The target is a bacterial bacteriocin immunity protein, with the sequence: MKKMTKKELIELVKKIKNCEGSEEEIDDMIDILEKNIIYPDISNLIFYDEKTPEEIIDIALAYKAIQL

The starting nanobody, numbered sequentially along the chain rather than by an antibody scheme, is: QVQLQESGGGLVQAGGSLRLSCAASGRGFSTVVMGWFRQAPGTEREFVAAIITSILLTYYADSVKGRFTISIDKAKNTVYLQMNSLKPEDTAVYYCAAIAEDEDGYIDDYWGQGTQVTVSS

The two are predicted to dock like this:
Amino acid sequence: MKKMTKKELIELVKKIKNCEGSEEEIDDMIDILEKNIIYPDISNLIFYDEKTPEEIIDIALAYKAIQL
Amino acid sequence: QVQLQESGGGLVQAGGSLRLSCAASGRGFSTVVMGWFRQAPGTEREFVAAIITSILLTYYADSVKGRFTISIDKAKNTVYLQMNSLKPEDTAVYYCAAIAEDEDGYIDDYWGQGTQVTVSS
């Protein structure tokens, strides 16, 4: 069974970027994202780059592709 | 399902050029990343080049930078690898690869069957 769809991953990033929750809830969302996305320190991409949630997911997936 | 079909491989002399193509086909898919890998006999498969289809951001292995160019025709779901200044060490089977969203929205990776490139002295 597949884990999360692309739309679900984008929505998760959107919630993290918009800080939708307590600090602990945001940390939990980041943990969930890291279990579904292979990207070193994805928090930097989310918080310190002016990318949209979809662009963030596409860049992370490119990193996965290079690791193949 | 997404199917990848490579073409354009062949025999070429050192210093020559070759252009590989990889067409993606299938139902209800959307490519996210397309790229190329290669494998020579007795070696591990290695990354060559990739492109993010939405923003056209490209990545290259150090061994091919300045000689190879990846590009895409989005209307045809086709990625190209222009290989210039070819060397005997570029001899390998070249594989197209893609990361794509299937019709249910899940991300998966897909591979072509490979095309042989042989560069003679």

All structures and outcomes described here are computed predictions, and none has been tested by experiment.

The first variant changes the binder's tyrosine 59 to tryptophan, isoleucine 99 to valine and aspartate 108 to alanine. In the starting design, which serves as the initial reference, Tyr59 in CDR2 rests on the target's Ala62 and Ile66. In CDR3, Ile99 lies against the target's Leu61, Lys64 and Ala65, while Asp108 makes no lasting contact. Set against the reference, this variant is predicted to be a weaker binder. Trp59 keeps the tyrosine's partners and Ala108 stays clear of the target, but Val99 loses Lys64 and only grazes Leu61 and Ala65. The shorter side chain probably underfills this site, although the three mutations cannot be judged separately.

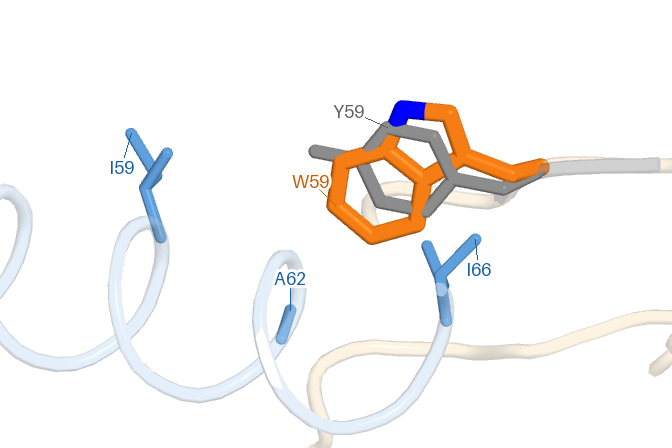
Tyrosine 59 to tryptophan beside the target's Ile59, Ala62 and Ile66, with the old side chain in gray, the new one in orange and target residues in blue. These views use one predicted model apiece and draw its polar contacts as dashes; the text goes by what most predictions agree on, which may be fewer bonds.

The next variant changes isoleucine 55 to lysine, glutamate 101 to glutamine and tyrosine 106 to glutamate. Ile55 in CDR2 touches the target's Glu55 and Ile59, while in CDR3 Glu101 meets the target's Lys6 and Tyr106 covers its Met4 and Thr5. The predicted verdict is a severely impaired binder. No reliable bound arrangement emerges, so there are no new contacts to inspect. Putting charges in place of two large packing side chains may be responsible.

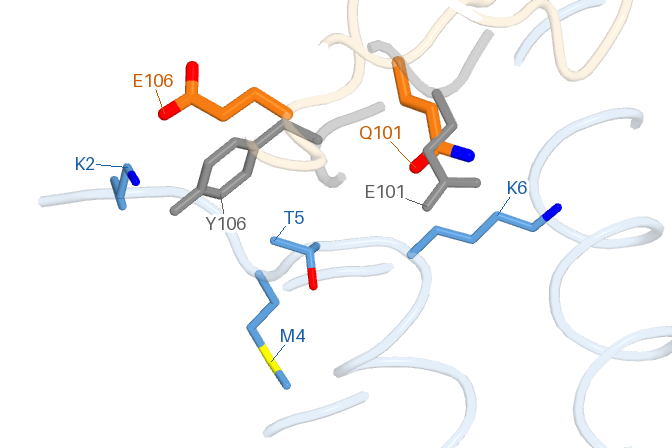
Tyrosine 106 to glutamate and glutamate 101 to glutamine, with the target's Lys2, Met4, Thr5 and Lys6.

Another variant changes valine 32 to aspartate, isoleucine 55 to methionine and aspartate 109 to valine. Val32 in CDR1 sits against the target's Lys6, Asp58 and Leu61, Ile55 touches its Glu55 and Ile59, and Asp109 in CDR3 just brushes its Leu68. This combination is expected to bind the target better, and it becomes the reference. Asp32 forms a salt bridge with Lys6 and still touches Leu61, though it lies near the like charge of Asp58. Met55 extends its reach to the target's Lys51. Val109 settles against Leu68, whose backbone gains a hydrogen bond from the binder's framework Arg45. Charge pairing and fuller nonpolar contact could both contribute.

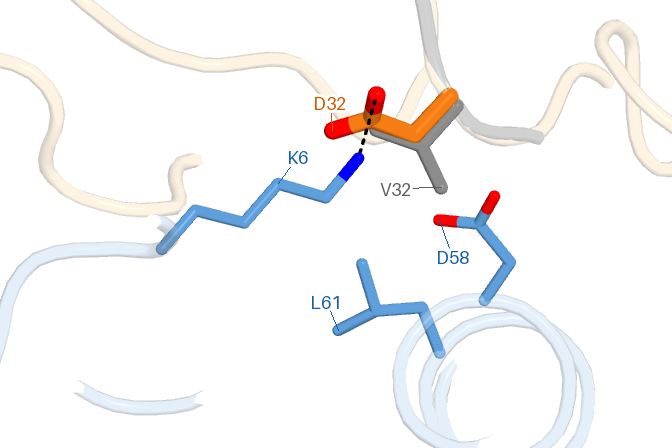
Valine 32 to aspartate, with the target's Lys6, Asp58 and Leu61.

Glycine 105 to asparagine is then paired with valine 109 to glutamate. Gly105 in CDR3 makes a backbone-to-backbone hydrogen bond with the target's Lys6, and Val109 lies on its Leu68. Compared with the reference, the variant is a weaker binder in the prediction. Asn105 preserves the hydrogen bond and adds contact with the target's Thr5, and Glu109 still meets Leu68, but the binder's Ile99 loses the target's Lys64. A carboxylate is a poor partner for leucine, and the loop may also need glycine's conformational freedom.

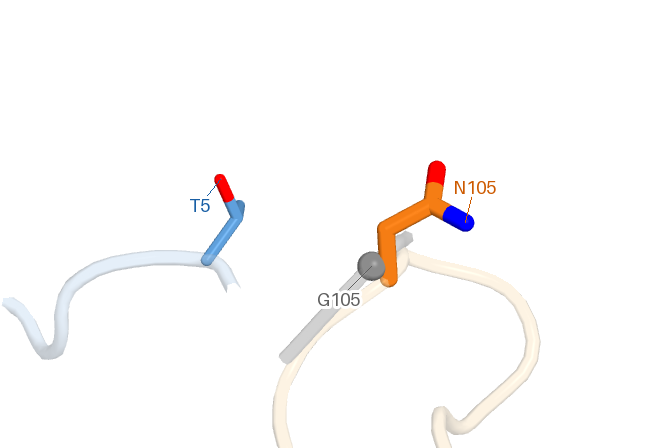
Glycine 105 to asparagine, with the target's Thr5.

Three CDR3 mutations follow together: glutamate 101 to serine, glycine 105 to valine and isoleucine 107 to arginine. All three original residues touch the target's Lys6, and Ile107 also lies against its Leu61. The computed verdict is a greatly impaired binder. The complex has no dependable predicted geometry, so any explanation is tentative. Arginine would bring positive charge to a lysine and a leucine, while the branched valine could restrict the loop's backbone.

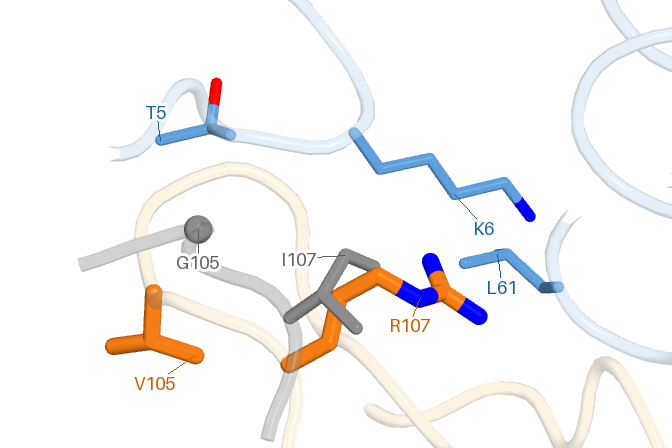
Isoleucine 107 to arginine and glycine 105 to valine, with the target's Thr5, Lys6 and Leu61.

The next variant combines isoleucine 99 to phenylalanine with tyrosine 106 to glutamate. In the reference, Ile99 contacts the target's Leu61, Lys64 and Ala65, and Tyr106 spans its Lys3, Met4 and Thr5. The pair is expected to bind the target far worse. Phe99 keeps Ala65 but trades Leu61 and Lys64 for Leu68, Glu106 retains only Lys3, and the binder's Arg45 loses its hydrogen bond to Leu68. The ring at 99 seems to fit poorly, and glutamate probably cannot replace tyrosine's broad surface.

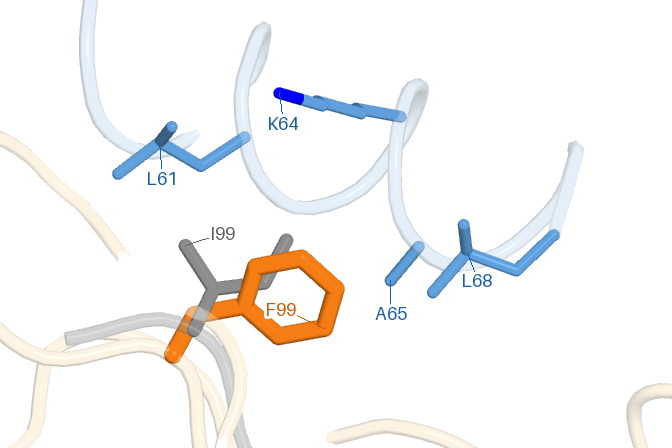
Isoleucine 99 to phenylalanine, with the target's Leu61, Lys64, Ala65 and Leu68.

Tyrosine 59 to glutamate is tested alone, replacing the ring that rests on the target's Ala62 and Ile66. Set against the reference, this variant is a weaker predicted binder. Glu59 reaches Ile66 but no longer touches Ala62. This nonpolar patch of helix offers a carboxylate no partner, so the change likely gives up packing without compensation.

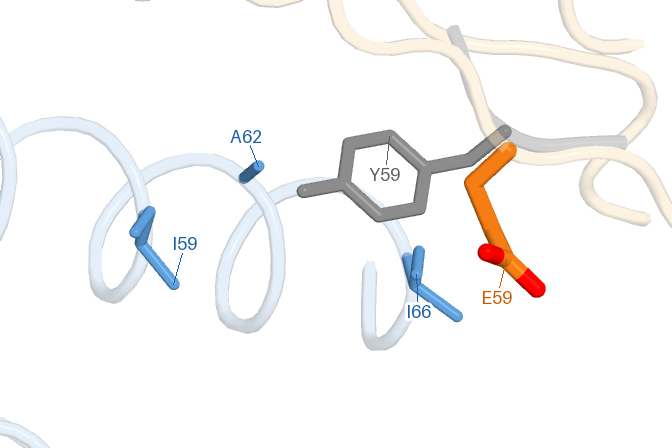
Tyrosine 59 to glutamate, with the target's Ile59, Ala62 and Ile66.

Serine 54 to histidine comes next, together with glycine 105 to glutamine. Ser54 in CDR2 hydrogen-bonds to the target's Asp58, and Gly105 bonds to the backbone of its Lys6. The modelled verdict is an impaired binder. His54 loses the hydrogen bond and makes only glancing contact with Asp58. Gln105, like asparagine earlier, keeps the backbone bond and adds contact with the target's Thr5. The lost bond at 54 is a plausible cause, as is the loss of glycine.

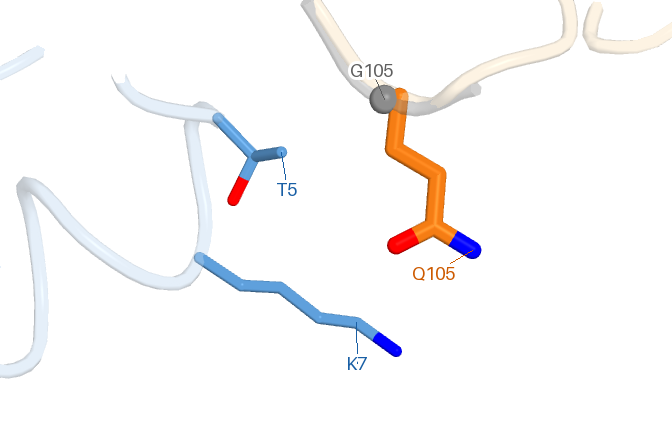
Glycine 105 to glutamine, with the target's Thr5 and Lys7.

Aspartate 32 to tyrosine alters the CDR1 residue that pairs with the target's Lys6, touches its Leu61 and lies near its Asp58. The result is expected to bind the target worse. Tyr32 still contacts Lys6 and Leu61, but both the salt bridge and the like-charge encounter disappear. Because this mutation stands alone, it suggests that attraction to Lys6 is worth more than relief from Asp58, though tyrosine's bulk may also matter.

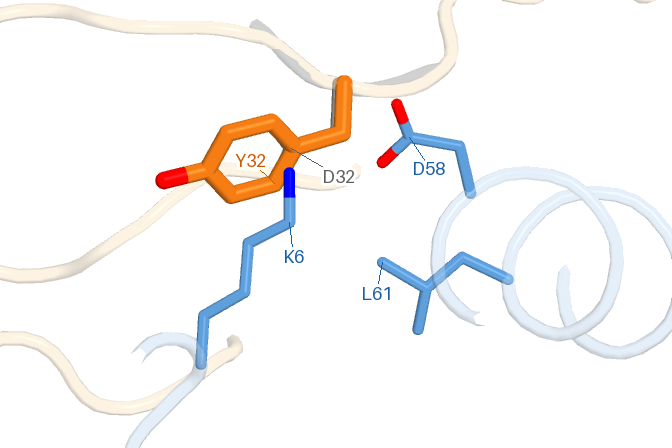
Aspartate 32 to tyrosine, with the target's Lys6, Asp58 and Leu61.

A further variant changes valine 33 to leucine, tyrosine 59 to asparagine and tyrosine 106 to isoleucine. Val33 in CDR1 touches the target's Leu61 and Ala62, Tyr59 its Ala62 and Ile66, and Tyr106 its Lys3, Met4 and Thr5. Relative to the reference, this is predicted to be a much weaker binder. It cannot be placed on the target with confidence. Removing two aromatic rings while enlarging residue 33 may disturb too much of the packing at once.

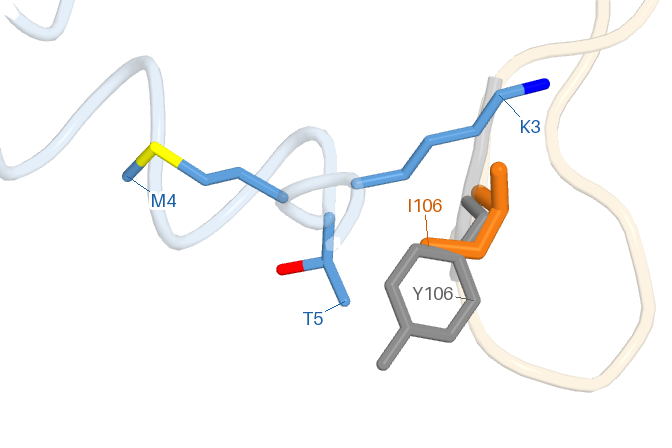
Tyrosine 106 to isoleucine, with the target's Lys3, Met4 and Thr5.

Threonine 31 to leucine is next combined with serine 54 to arginine. Thr31 in CDR1 has no persistent contact with the target, and Ser54 hydrogen-bonds to the target's Asp58. The predicted verdict is an improved binder, and both mutations pass into the new reference. Leu31 also makes no lasting contact, whereas Arg54 forms salt bridges with the target's Glu54 and Asp58, despite approaching its positive Lys6. The binder's Glu101 gains a salt bridge with that lysine. Arginine's reach across the acidic patch is an appealing explanation, but an indirect effect of Leu31 remains possible.

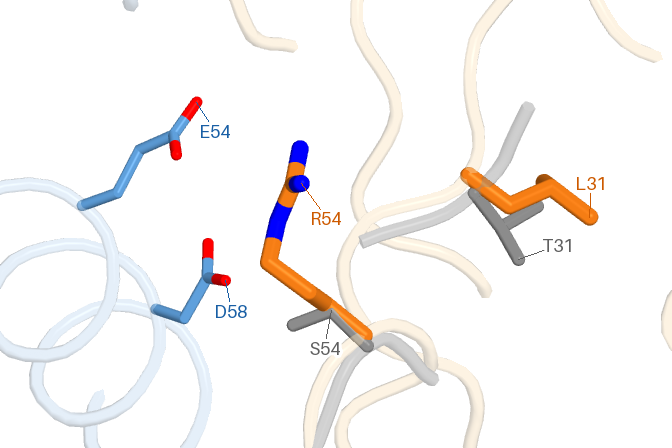
Serine 54 to arginine and threonine 31 to leucine, with the target's Glu54 and Asp58.

Tyrosine 59 to asparagine is now made by itself, again at the contact with the target's Ala62 and Ile66. The variant is expected to bind the target worse. Asn59 keeps Ile66 and loses Ala62, just as glutamate does. Since a neutral residue shows the same loss, the missing ring probably matters apart from any charge.

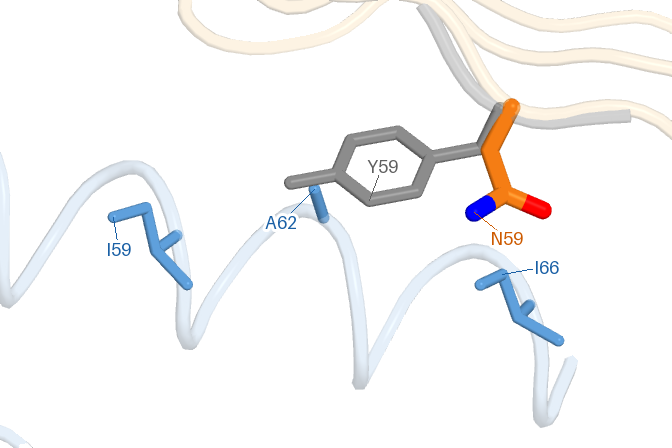
Tyrosine 59 to asparagine, with the target's Ile59, Ala62 and Ile66.

Aspartate 104 to alanine changes a CDR3 residue that only brushes the target's Thr5. Set against the reference, this variant is an equivalent binder in the prediction, and the mutation is not kept. Ala104 brushes Thr5 in the same way, suggesting that this side chain contributes little to the interface.

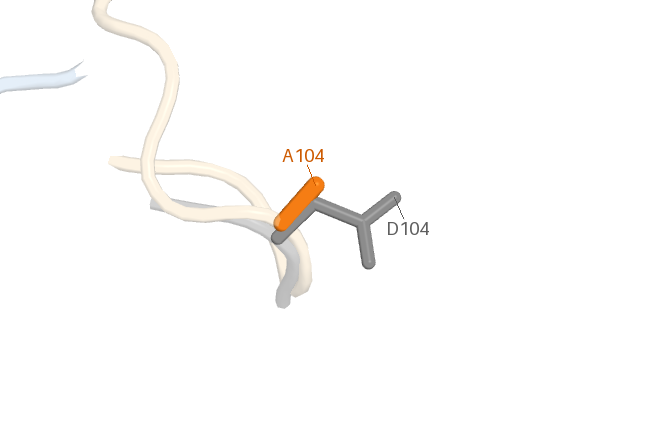
Aspartate 104 to alanine, with no target residue near enough to be drawn.

The next variant changes threonine 53 to valine and arginine 54 back to serine. Thr53 in CDR2 makes no stable contact, while Arg54 pairs with the target's Glu54 and Asp58. The computed verdict is an equivalent binder, so the reference stands. Val53 stays off the target, and Ser54 recovers its hydrogen bond to Asp58. This tempers the case for arginine: its salt bridges may be offset by the nearby target Lys6, or Val53 may compensate in a way the contacts do not reveal.

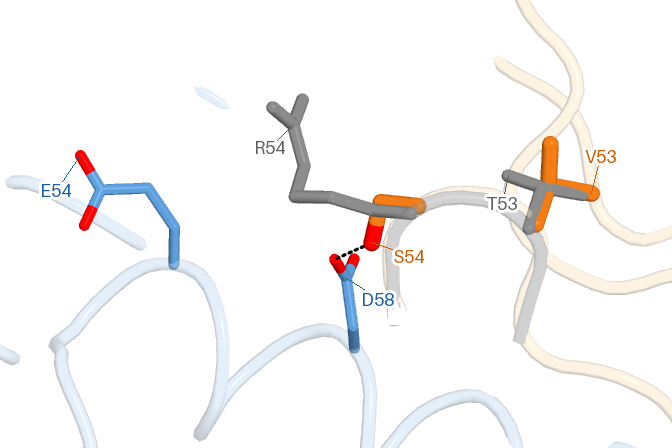
Arginine 54 to serine and threonine 53 to valine, with the target's Glu54 and Asp58.

Glutamate 101 to threonine replaces a CDR3 residue that lies against the target's Lys6 and forms a salt bridge with it. This variant is expected to bind the target better, and it becomes the reference. Thr101 hardly touches Lys6, but the binder's Ile107 gains a backbone hydrogen bond to the target's Lys3. Arg54 now packs against the target's Glu54 and keeps its salt bridge to Asp58. With the binder's Asp32 already pairing with Lys6, Glu101 may be dispensable, and threonine may let the loop settle closer. The earlier glutamine and serine at 101 accompany other mutations and so cannot test this idea.

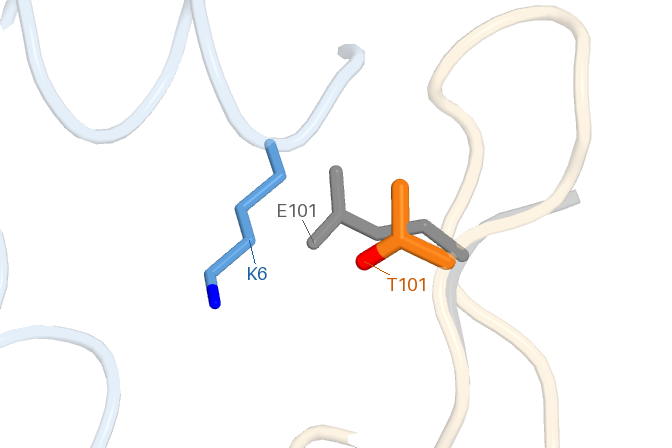
Glutamate 101 to threonine, with the target's Lys6.

Another variant returns arginine 54 to serine and threonine 101 to glutamate, and changes isoleucine 107 to leucine. Arg54 engages the target's Glu54 and Asp58, Thr101 grazes its Lys6, and Ile107 packs against its Lys6 and Leu61 while bonding to Lys3. Compared with the reference, the variant is predicted to be a weaker binder. Ser54 hydrogen-bonds to Asp58, Glu101 touches Lys6 without a salt bridge, and Leu107 keeps the packing but loses the bond to Lys3. The binder's Met55 also loses the target's Lys51. Undoing the threonine mutation could account for the decline, so leucine is not necessarily at fault.

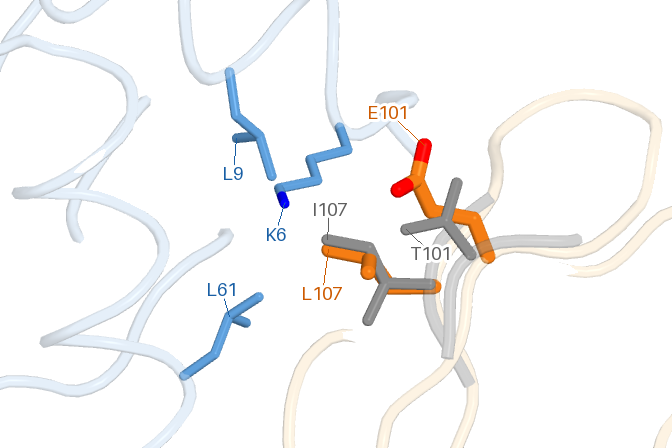
Isoleucine 107 to leucine and threonine 101 to glutamate, with the target's Lys6, Leu9 and Leu61.

The best design overall is therefore the glutamate 101 to threonine variant, which also carries Leu31, Asp32, Arg54, Met55 and Val109. It has a confidently modelled interface and is predicted to bind far better than the starting nanobody. Its sequence is: QVQLQESGGGLVQAGGSLRLSCAASGRGFSLDVMGWFRQAPGTEREFVAAIITRMLLTYYADSVKGRFTISIDKAKNTVYLQMNSLKPEDTAVYYCAAIATDEDGYIDVYWGQGTQVTVSS

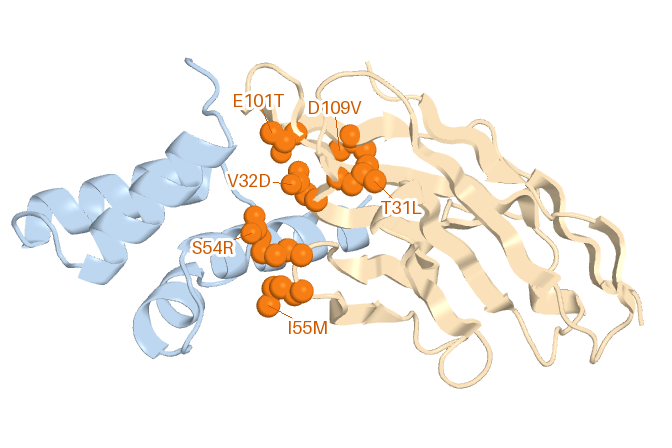
The whole final complex, with the target in pale blue, the binder in pale orange and the side chains that differ from the start as orange spheres.

The predictions favor a binder that covers the target's nonpolar surface from Ile59 to Leu68 with closely fitted side chains. Val33, Ile52, Ile99 and Ile107 of the binder supply aliphatic packing, Tyr59 lays a ring across the target's Ala62 and Ile66, and Met55 reaches from its Ile59 to its Lys51. Framework Phe47 also meets Ile66, while Phe37, Val109 and Trp111 gather around the target's Leu68 and Arg45 bonds to its backbone.

At the polar end of the site, the predictions favor Asp32 opposite the target's Lys6, a hydrogen-bond donor such as arginine or serine at binder position 54 for the target's Asp58, and threonine over glutamate at 101. Gly105, Tyr106 and Ile107 hold CDR3 along the target's Lys3 to Lys6. The clearest mutations to avoid are glutamate or asparagine at binder position 59 and tyrosine at 32. Resizing Ile99, replacing Gly105 or Tyr106, and adding charge at the packing positions 55, 107 and 109 also appear unfavorable, although that evidence comes only from combined mutations.